Scientist: The target is the sulfurtransferase complex subunit TusD from Methylicorpusculum: MKFTLQINSSPTAGQNGYYAYRFVCELIAAGHQVIRIFFYKEGIYHGYRYSTPPDDELNFSRLWSALSKEHAIDLVICVSAAQRRGLLHPDEAQRQGKLDNDLTEGFRISGLGQMIEASLLADRLIVFP

The starting nanobody, numbered sequentially, is: QVQLVESGGALVQPGGSLRLSCAASGFTSPITNPRWYRQAPGKEREWVAGMNALGGVISYEDSVKGRFTISRDDARNTVYLQMNSLKPEDTAVYYCNVLQDGNYWGQGTQVTVSS

Structure prediction before any mutation:
Amino acid sequence: MKFTLQINSSPTAGQNGYYAYRFVCELIAAGHQVIRIFFYKEGIYHGYRYSTPPDDELNFSRLWSALSKEHAIDLVICVSAAQRRGLLHPDEAQRQGKLDNDLTEGFRISGLGQMIEASLLADRLIVFP
Amino acid sequence: QVQLVESGGALVQPGGSLRLSCAASGFTSPITNPRWYRQAPGKEREWVAGMNALGGVISYEDSVKGRFTISRDDARNTVYLQMNSLKPEDTAVYYCNVLQDGNYWGQGTQVTVSS
């Protein structure tokens, strides 16, 4: 089956990031396809390449990037969620460039249309609040 | 129709250089998050290099770091892989991958490094 995930909570808020990561790993192990992971609301922080958690904690930006490299999973950061949180430069010429440079390789910036499109193409949409 | 076409694969001696090209057509915007993969005979396809949408963040697989360079030309909507100091272990079919409104692959170009 084809899956799309939406992740709304930050990597440091509770265990939803860990559960989402484990769920994706189990889907792949079971022979399913994860076509897109959409990071919305606080979930956008999963993509920051400057995240350096303590050695005994998971680095989700690196974990997601590794899965994306291995399985060609499309990782999408919501542009409007980033704007709402003041993470986009107000100068239009630098707006997405600043955020893009802060993301780990494999993440890209796009709008909510990418989540809607993936939901139409997937057999299942799974939301992690 | 969205299409990715790789070219530049050839037979080359160890220590030689090649530049692969991946021409994108049918996209409504410049290529984002381009990647190169390769598949040697009897092996799984493996990631080689990738860059973010604007090219500021670049990463390479450890065995090619320092020898291979991924680049792009937005005016031509083309991604390149410059391969230097080629080794027999680099022999593979090389694939272009683009993460943009979908997950697109080219048909591949053969690189053979043989003495």

Colleague: All structures and binding effects here are computational predictions, not measurements.

Scientist: Briefly, what do the nanobody substitutions Asn33Asp, Arg35Gly and Gly56Lys do to binding?

Colleague: They are predicted to impair it severely, leaving no reliable pose. In CDR1, Asn33 originally hydrogen-bonds to the backbone of target Phe107, while Arg35 hydrogen-bonds to target Ser68 and forms a salt bridge with Glu105. Gly56, in CDR2, only grazes target Asn101. Losing the arginine looks costly, but the three effects can't be separated.

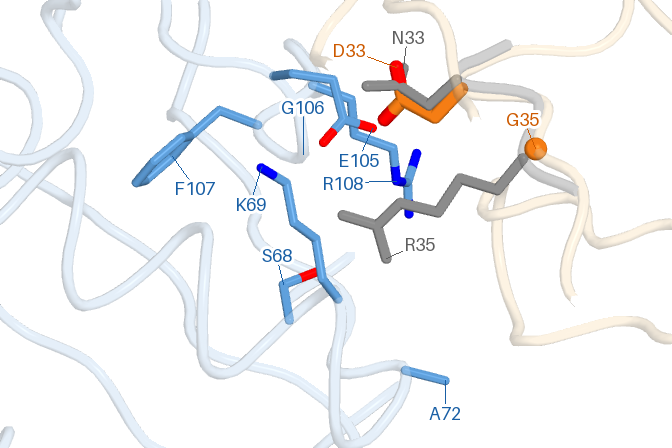
Arg35Gly and Asn33Asp overlaid on the earlier pose near target Ser68, Glu105 and Phe107, with old side chains gray, new ones orange and target residues blue. Only one of the repeated predictions is pictured each time, with dashes for its possible hydrogen bonds; some don't hold up in repeat predictions, and the text doesn't count them.

Scientist: Does Val57Leu compromise binding relative to the working design, still our starting sequence?

Colleague: Yes, heavily, the predictions say. This CDR2 valine rests against target Arg49, Asn101 and Glu105. Leucine gives no dependable pose, so the contacts don't reveal why.

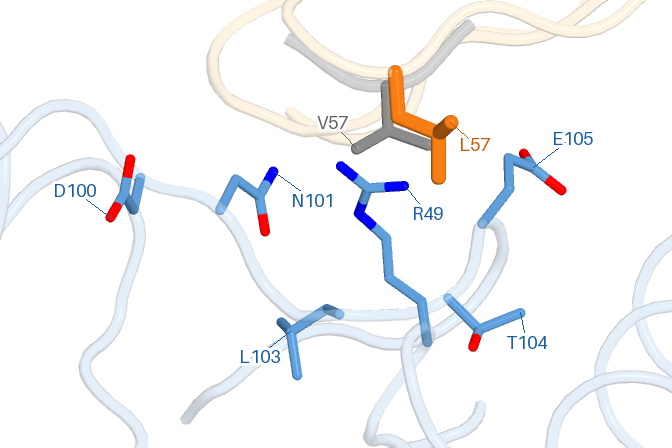
Val57Leu beside target Arg49, Asn101 and Glu105.

Scientist: Is the variant with Arg35Tyr and Gly56Ala worth pursuing?

Colleague: No, it is predicted to bind far worse, with no trustworthy placement. Tyrosine can't reproduce arginine's charge pairing with target Glu105, though the methyl added at binder position 56 may also contribute.

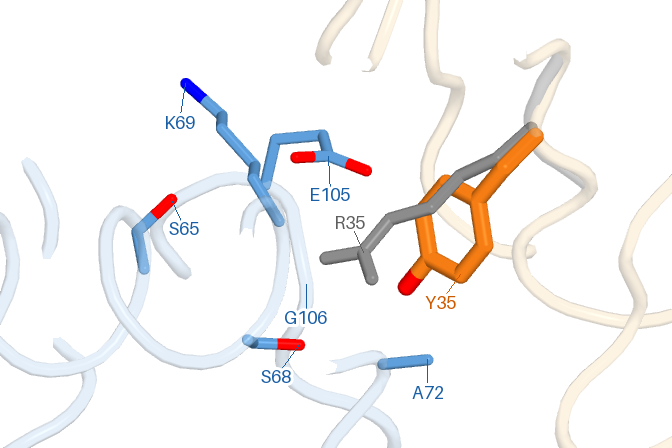
Arg35Tyr overlaid on the earlier pose near target Ser68, Lys69 and Glu105.

Scientist: Verdict on Asp101Gly?

Colleague: Strongly detrimental to predicted binding, and the pose becomes uncertain. This CDR3 aspartate only brushes target Arg36, Arg108, Gln114 and Glu117, which hardly explains the loss. Perhaps glycine makes the loop too flexible.

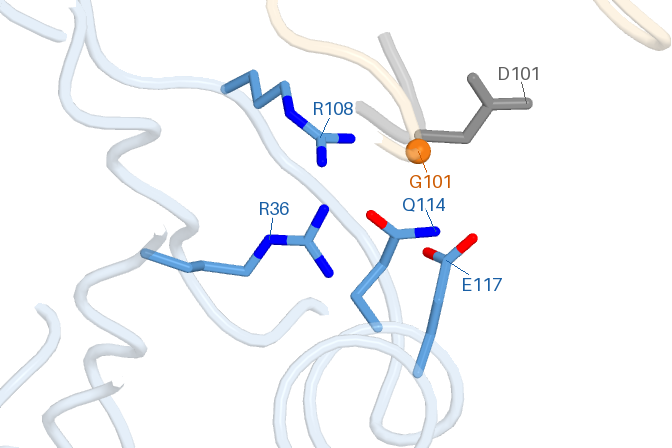
Asp101Gly near target Arg36, Arg108, Gln114 and Glu117.

Scientist: And Val57Ile, in brief?

Colleague: It impairs modelled binding, though less than leucine does. Isoleucine keeps valine's branching, yet yields no convincing pose. Extra aliphatic carbon apparently offers nothing beside the polar target residues Arg49, Asn101 and Glu105.

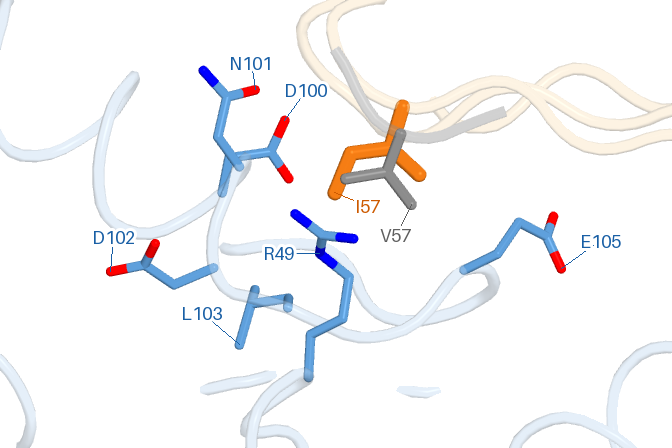
Val57Ile beside target Arg49, Asn101 and Glu105.

Scientist: Does Leu54Arg compromise binding?

Colleague: No, it is predicted to roughly match the working design, which stays. Both side chains lie against target Gly97 and Asp100, and this CDR2 residue keeps its backbone hydrogen bond to Asp100. Arginine's long stem presumably stands in for leucine. Binder Asn52 adds a hydrogen bond to target Asn101, without evident benefit.

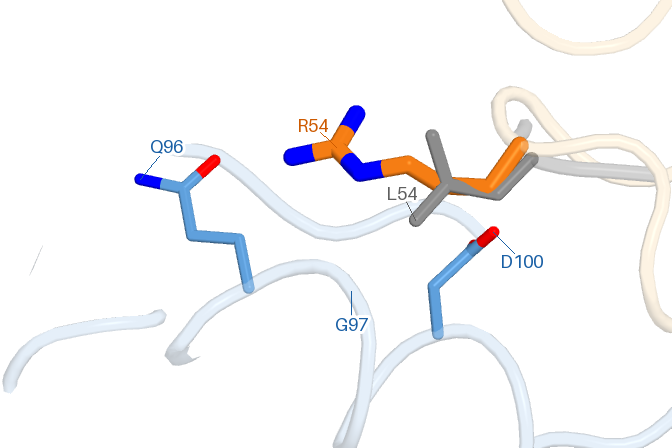
Leu54Arg near target Gln96, Gly97 and Asp100.

Scientist: Is Asn33Phe worth pursuing?

Colleague: No, computed binding is much worse, with no settled pose. Asparagine sits against target Arg108 and hydrogen-bonds to the Phe107 backbone. A phenyl ring can't supply that bond and may crowd the site.

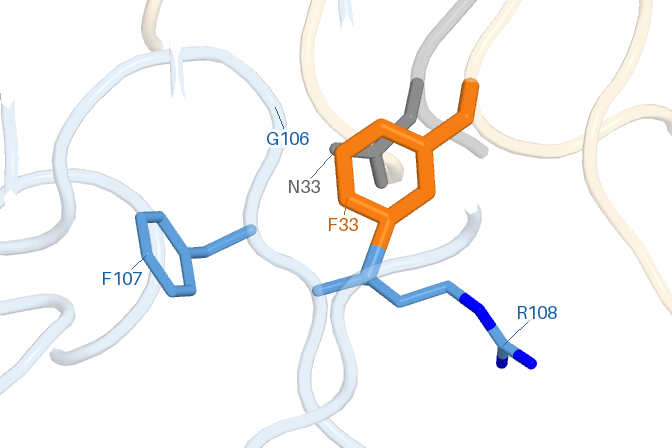
Asn33Phe beside target Gly106, Phe107 and Arg108.

Scientist: Your verdict on Ile58Lys?

Colleague: Neutral for predicted binding, so it isn't kept. Neither side chain at this CDR2 position makes lasting contact with the target, which probably explains the tolerance.

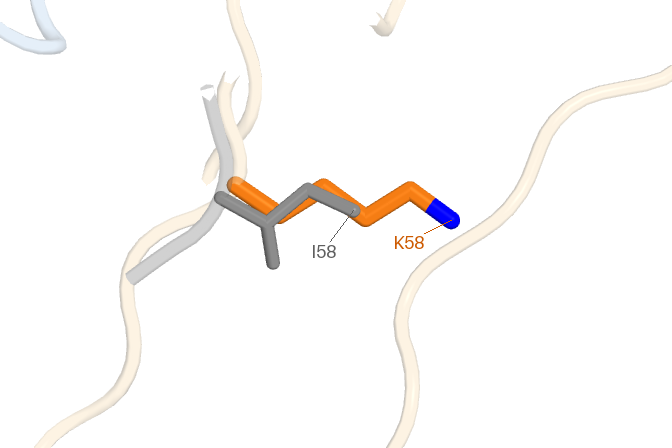
Ile58Lys, with no target residue near enough to draw.

Scientist: Briefly, Ser59Asp and binding?

Colleague: The prediction improves, and this becomes the working design. Serine, in CDR2, scarcely reaches target Lys69 and Glu105. Aspartate forms a salt bridge with Lys69 and packs against Glu105. The likely gain is a negative partner for a lysine already held by binder Arg35, Tyr37 and Trp47.

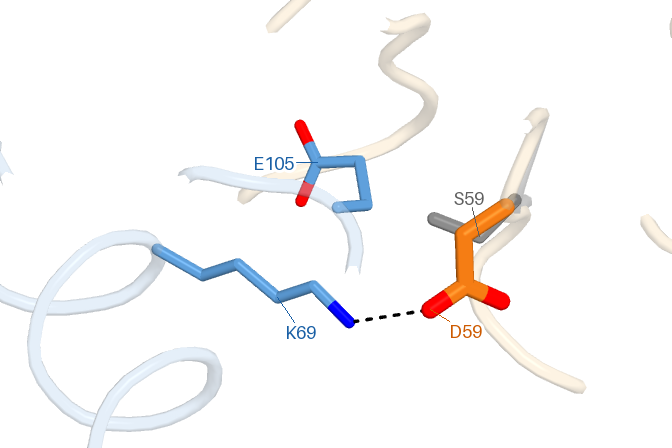
Ser59Asp beside target Lys69 and Glu105.

Scientist: Does Asn52Phe compromise binding against that design?

Colleague: Yes, predicted binding falls sharply and no credible pose remains. This CDR2 asparagine hydrogen-bonds to both the side chain and backbone of target Asp100. Phenylalanine probably puts nonpolar bulk where those groups need a partner.

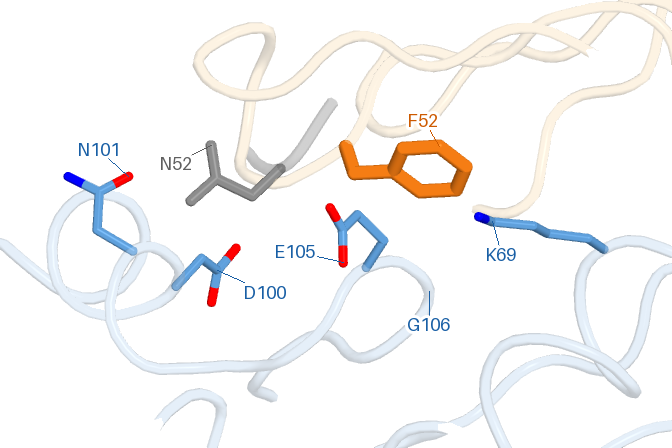
Asn52Phe near target Asp100, Asn101 and Glu105.

Scientist: Is the variant combining Leu54Phe, Asp59Ile and Leu99Arg worth pursuing?

Colleague: No, it is expected to bind far worse and can't be placed reliably. Isoleucine forfeits the salt bridge to target Lys69. The other substitutions replace leucines that touch the target, Leu54 at Gly97 and CDR3's Leu99 at Ala72 and Asp74. No single one can be blamed.

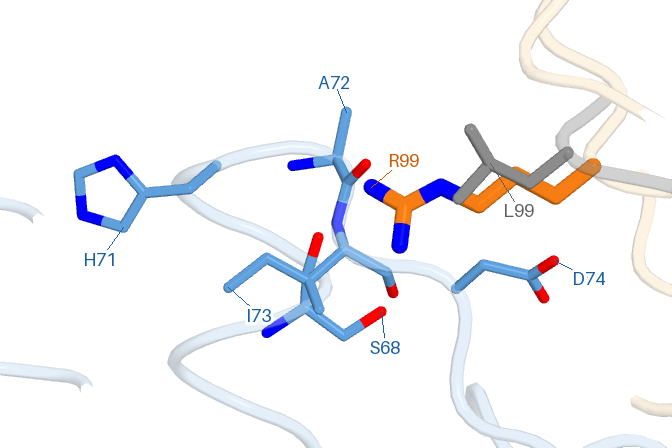
Leu99Arg overlaid on the earlier pose near target Ala72, Ile73 and Asp74.

Scientist: Verdict on Leu99Glu alone?

Colleague: Highly detrimental to modelled binding, again without a clear pose. Leucine lies against target Ala72 and Asp74, so glutamate would plausibly lose nonpolar packing and be repelled by the aspartate.

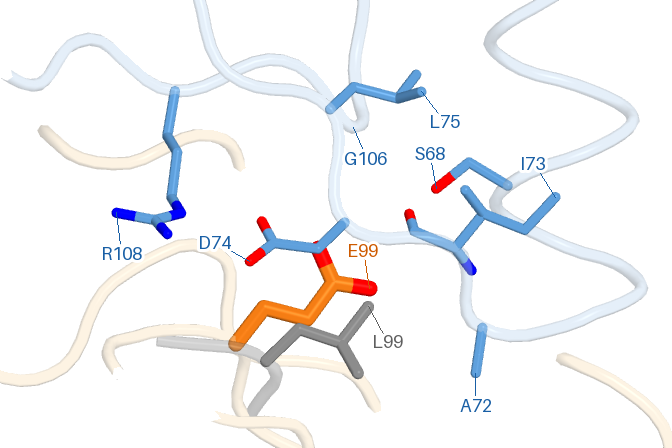
Leu99Glu near target Ala72, Asp74 and Arg108.

Scientist: In short, what does Arg35Leu do?

Colleague: It impairs predicted binding, and the nanobody adopts a different pose. Arginine's hydrogen bonds to target Ser68, packing on Lys69 and salt bridge with Glu105 all disappear, while leucine merely skims target Ser119. With the substitution isolated, this suggests Arg35 anchors the orientation.

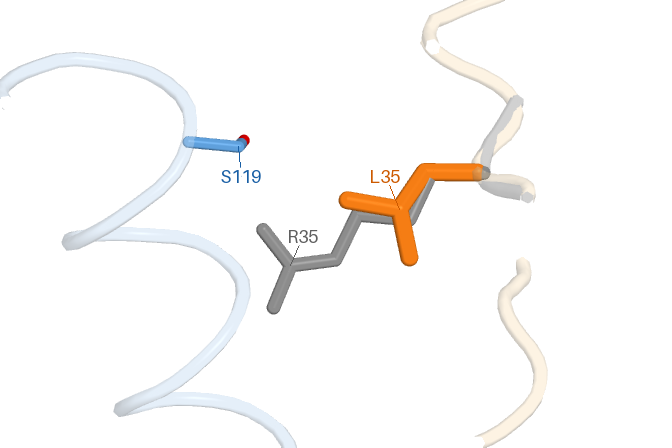
Arg35Leu near target Ser119, with the earlier binder overlaid on the new pose.

Scientist: Do Val57Thr, Leu99Pro and Asp101His together compromise binding?

Colleague: No, they are a predicted improvement, and all three enter the working design. Threonine is about valine's size, but adds hydrogen bonds to target Arg49 and the backbones of Asn101 and Leu103. Binder Pro99 keeps the packing on target Asp74 but not Ala72, and binder His101 has no persistent contact.

Binder Asn33 also gains a bond to the backbone of target Gly106, while Asn52 trades its bond to the Asp100 side chain for bonds to the Leu103 and Thr104 backbones. Threonine's hydroxyl looks well suited to this polar patch, but the credit belongs to the trio.

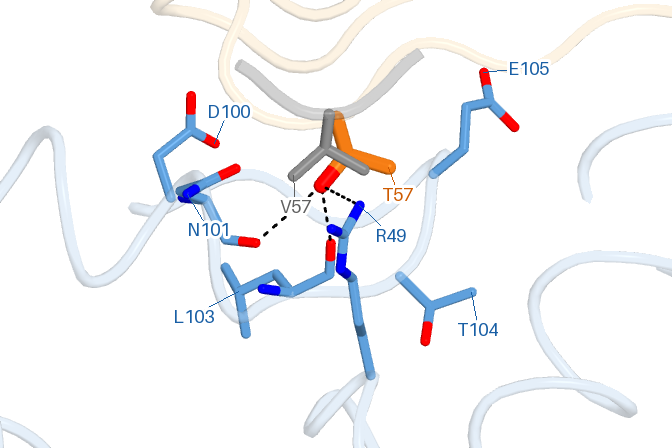
Val57Thr among target Arg49, Asn101, Leu103 and Glu105.

Scientist: Is the variant with Thr57Tyr and Pro99Ala worth pursuing?

Colleague: Yes, it is predicted to bind better, and both carry forward. Tyrosine loses threonine's hydrogen bonds but still packs against target Arg49 and Glu105, while alanine barely meets target Ala72 and Asp74. Binder Gly55 gains a backbone bond to target Asp100, and Asn52 loses its bond to Thr104.

These contacts don't readily explain the gain or apportion it. Still, size alone can't be the trouble with leucine and isoleucine at binder position 57. A flat ring with a polar tip may fit better between charged side chains.

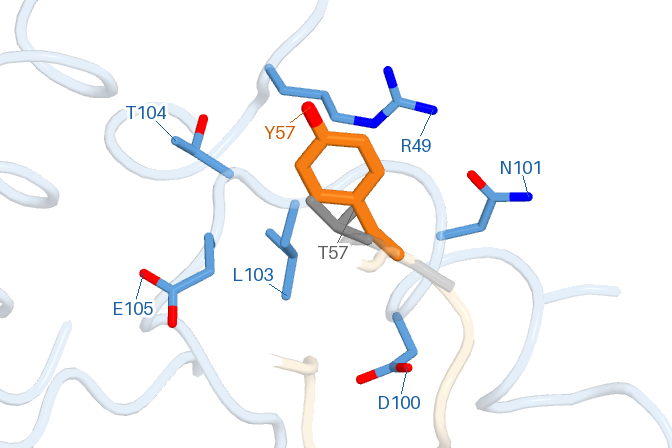
Thr57Tyr beside target Arg49, Asn101 and Glu105.

Scientist: Verdict on Gly102Phe?

Colleague: Beneficial for predicted binding, so it joins the working design. Glycine, in CDR3, hardly touches target Ala72, whereas phenylalanine packs onto it, probably burying nonpolar surface. Nearby, binder Gln100 gains a hydrogen bond to target Gln114.

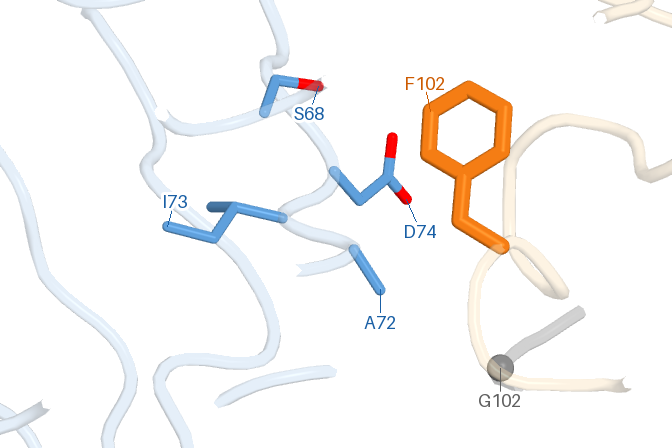
Gly102Phe near target Ser68, Ala72 and Asp74, with the earlier binder overlaid on the new pose.

Scientist: Briefly, Leu54Ala and binding?

Colleague: It impairs computed binding and isn't kept. Alanine retains the backbone bond and packing with target Asp100, but touches Gly97 in place of Gln96. Binder Gly55 and Gly56 lose their backbone bonds to Asp100, with Gly56 switching to target Asn101. Since arginine is tolerated here, a longer side chain may help seat the loop.

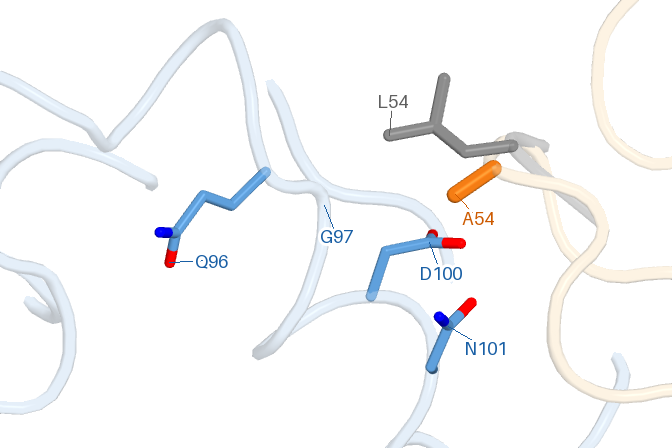
Leu54Ala near target Gln96, Gly97, Asp100 and Asn101.

Scientist: Which design comes out best overall?

Colleague: The one carrying Val57Tyr, Ser59Asp, Leu99Ala, Asp101His and Gly102Phe, predicted to bind far better than the start and with a confidently modelled interface: QVQLVESGGALVQPGGSLRLSCAASGFTSPITNPRWYRQAPGKEREWVAGMNALGGYIDYEDSVKGRFTISRDDARNTVYLQMNSLKPEDTAVYYCNVAQHFNYWGQGTQVTVSS

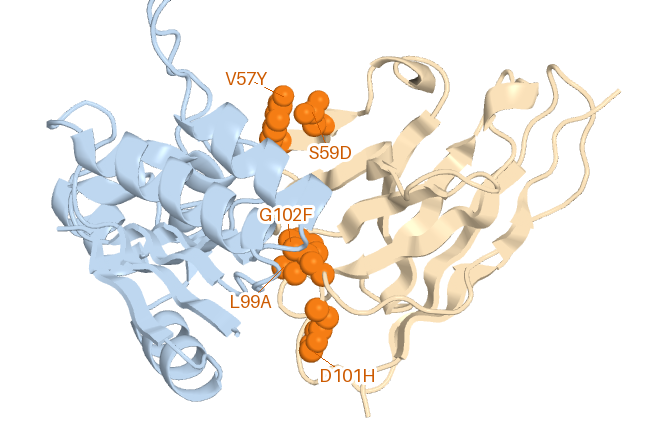
The final complex, with the target pale blue, the binder pale orange and side chains that differ from the start as orange spheres.

Scientist: So what does this target want from a binder?

Colleague: The predictions favor complementary charges at its Lys69 and Glu105. On the binder, that means Arg35 pairing with the glutamate and Asp59 with the lysine, supported by framework Tyr37 and Trp47. They also favor small polar side chains against the target's backbone, with Asn33 meeting Phe107 and Asn52 meeting Asp100 and Leu103.

Target Asp100 collects backbone hydrogen bonds from binder residues 53 to 56, apparently helped by leucine or another long side chain at 54. Binder position 57 does well with tyrosine or threonine beside target Arg49 and Glu105, although both appear only alongside other substitutions. In CDR3, the models favor an uncharged residue at 99, Gln100 reaching target Gln114, and phenylalanine at 102 covering target Ala72.

On the binder, they argue against replacing Arg35, and against phenylalanine at 33 or 52, alanine at 54, leucine or isoleucine at 57, glutamate at 99 and glycine at 101.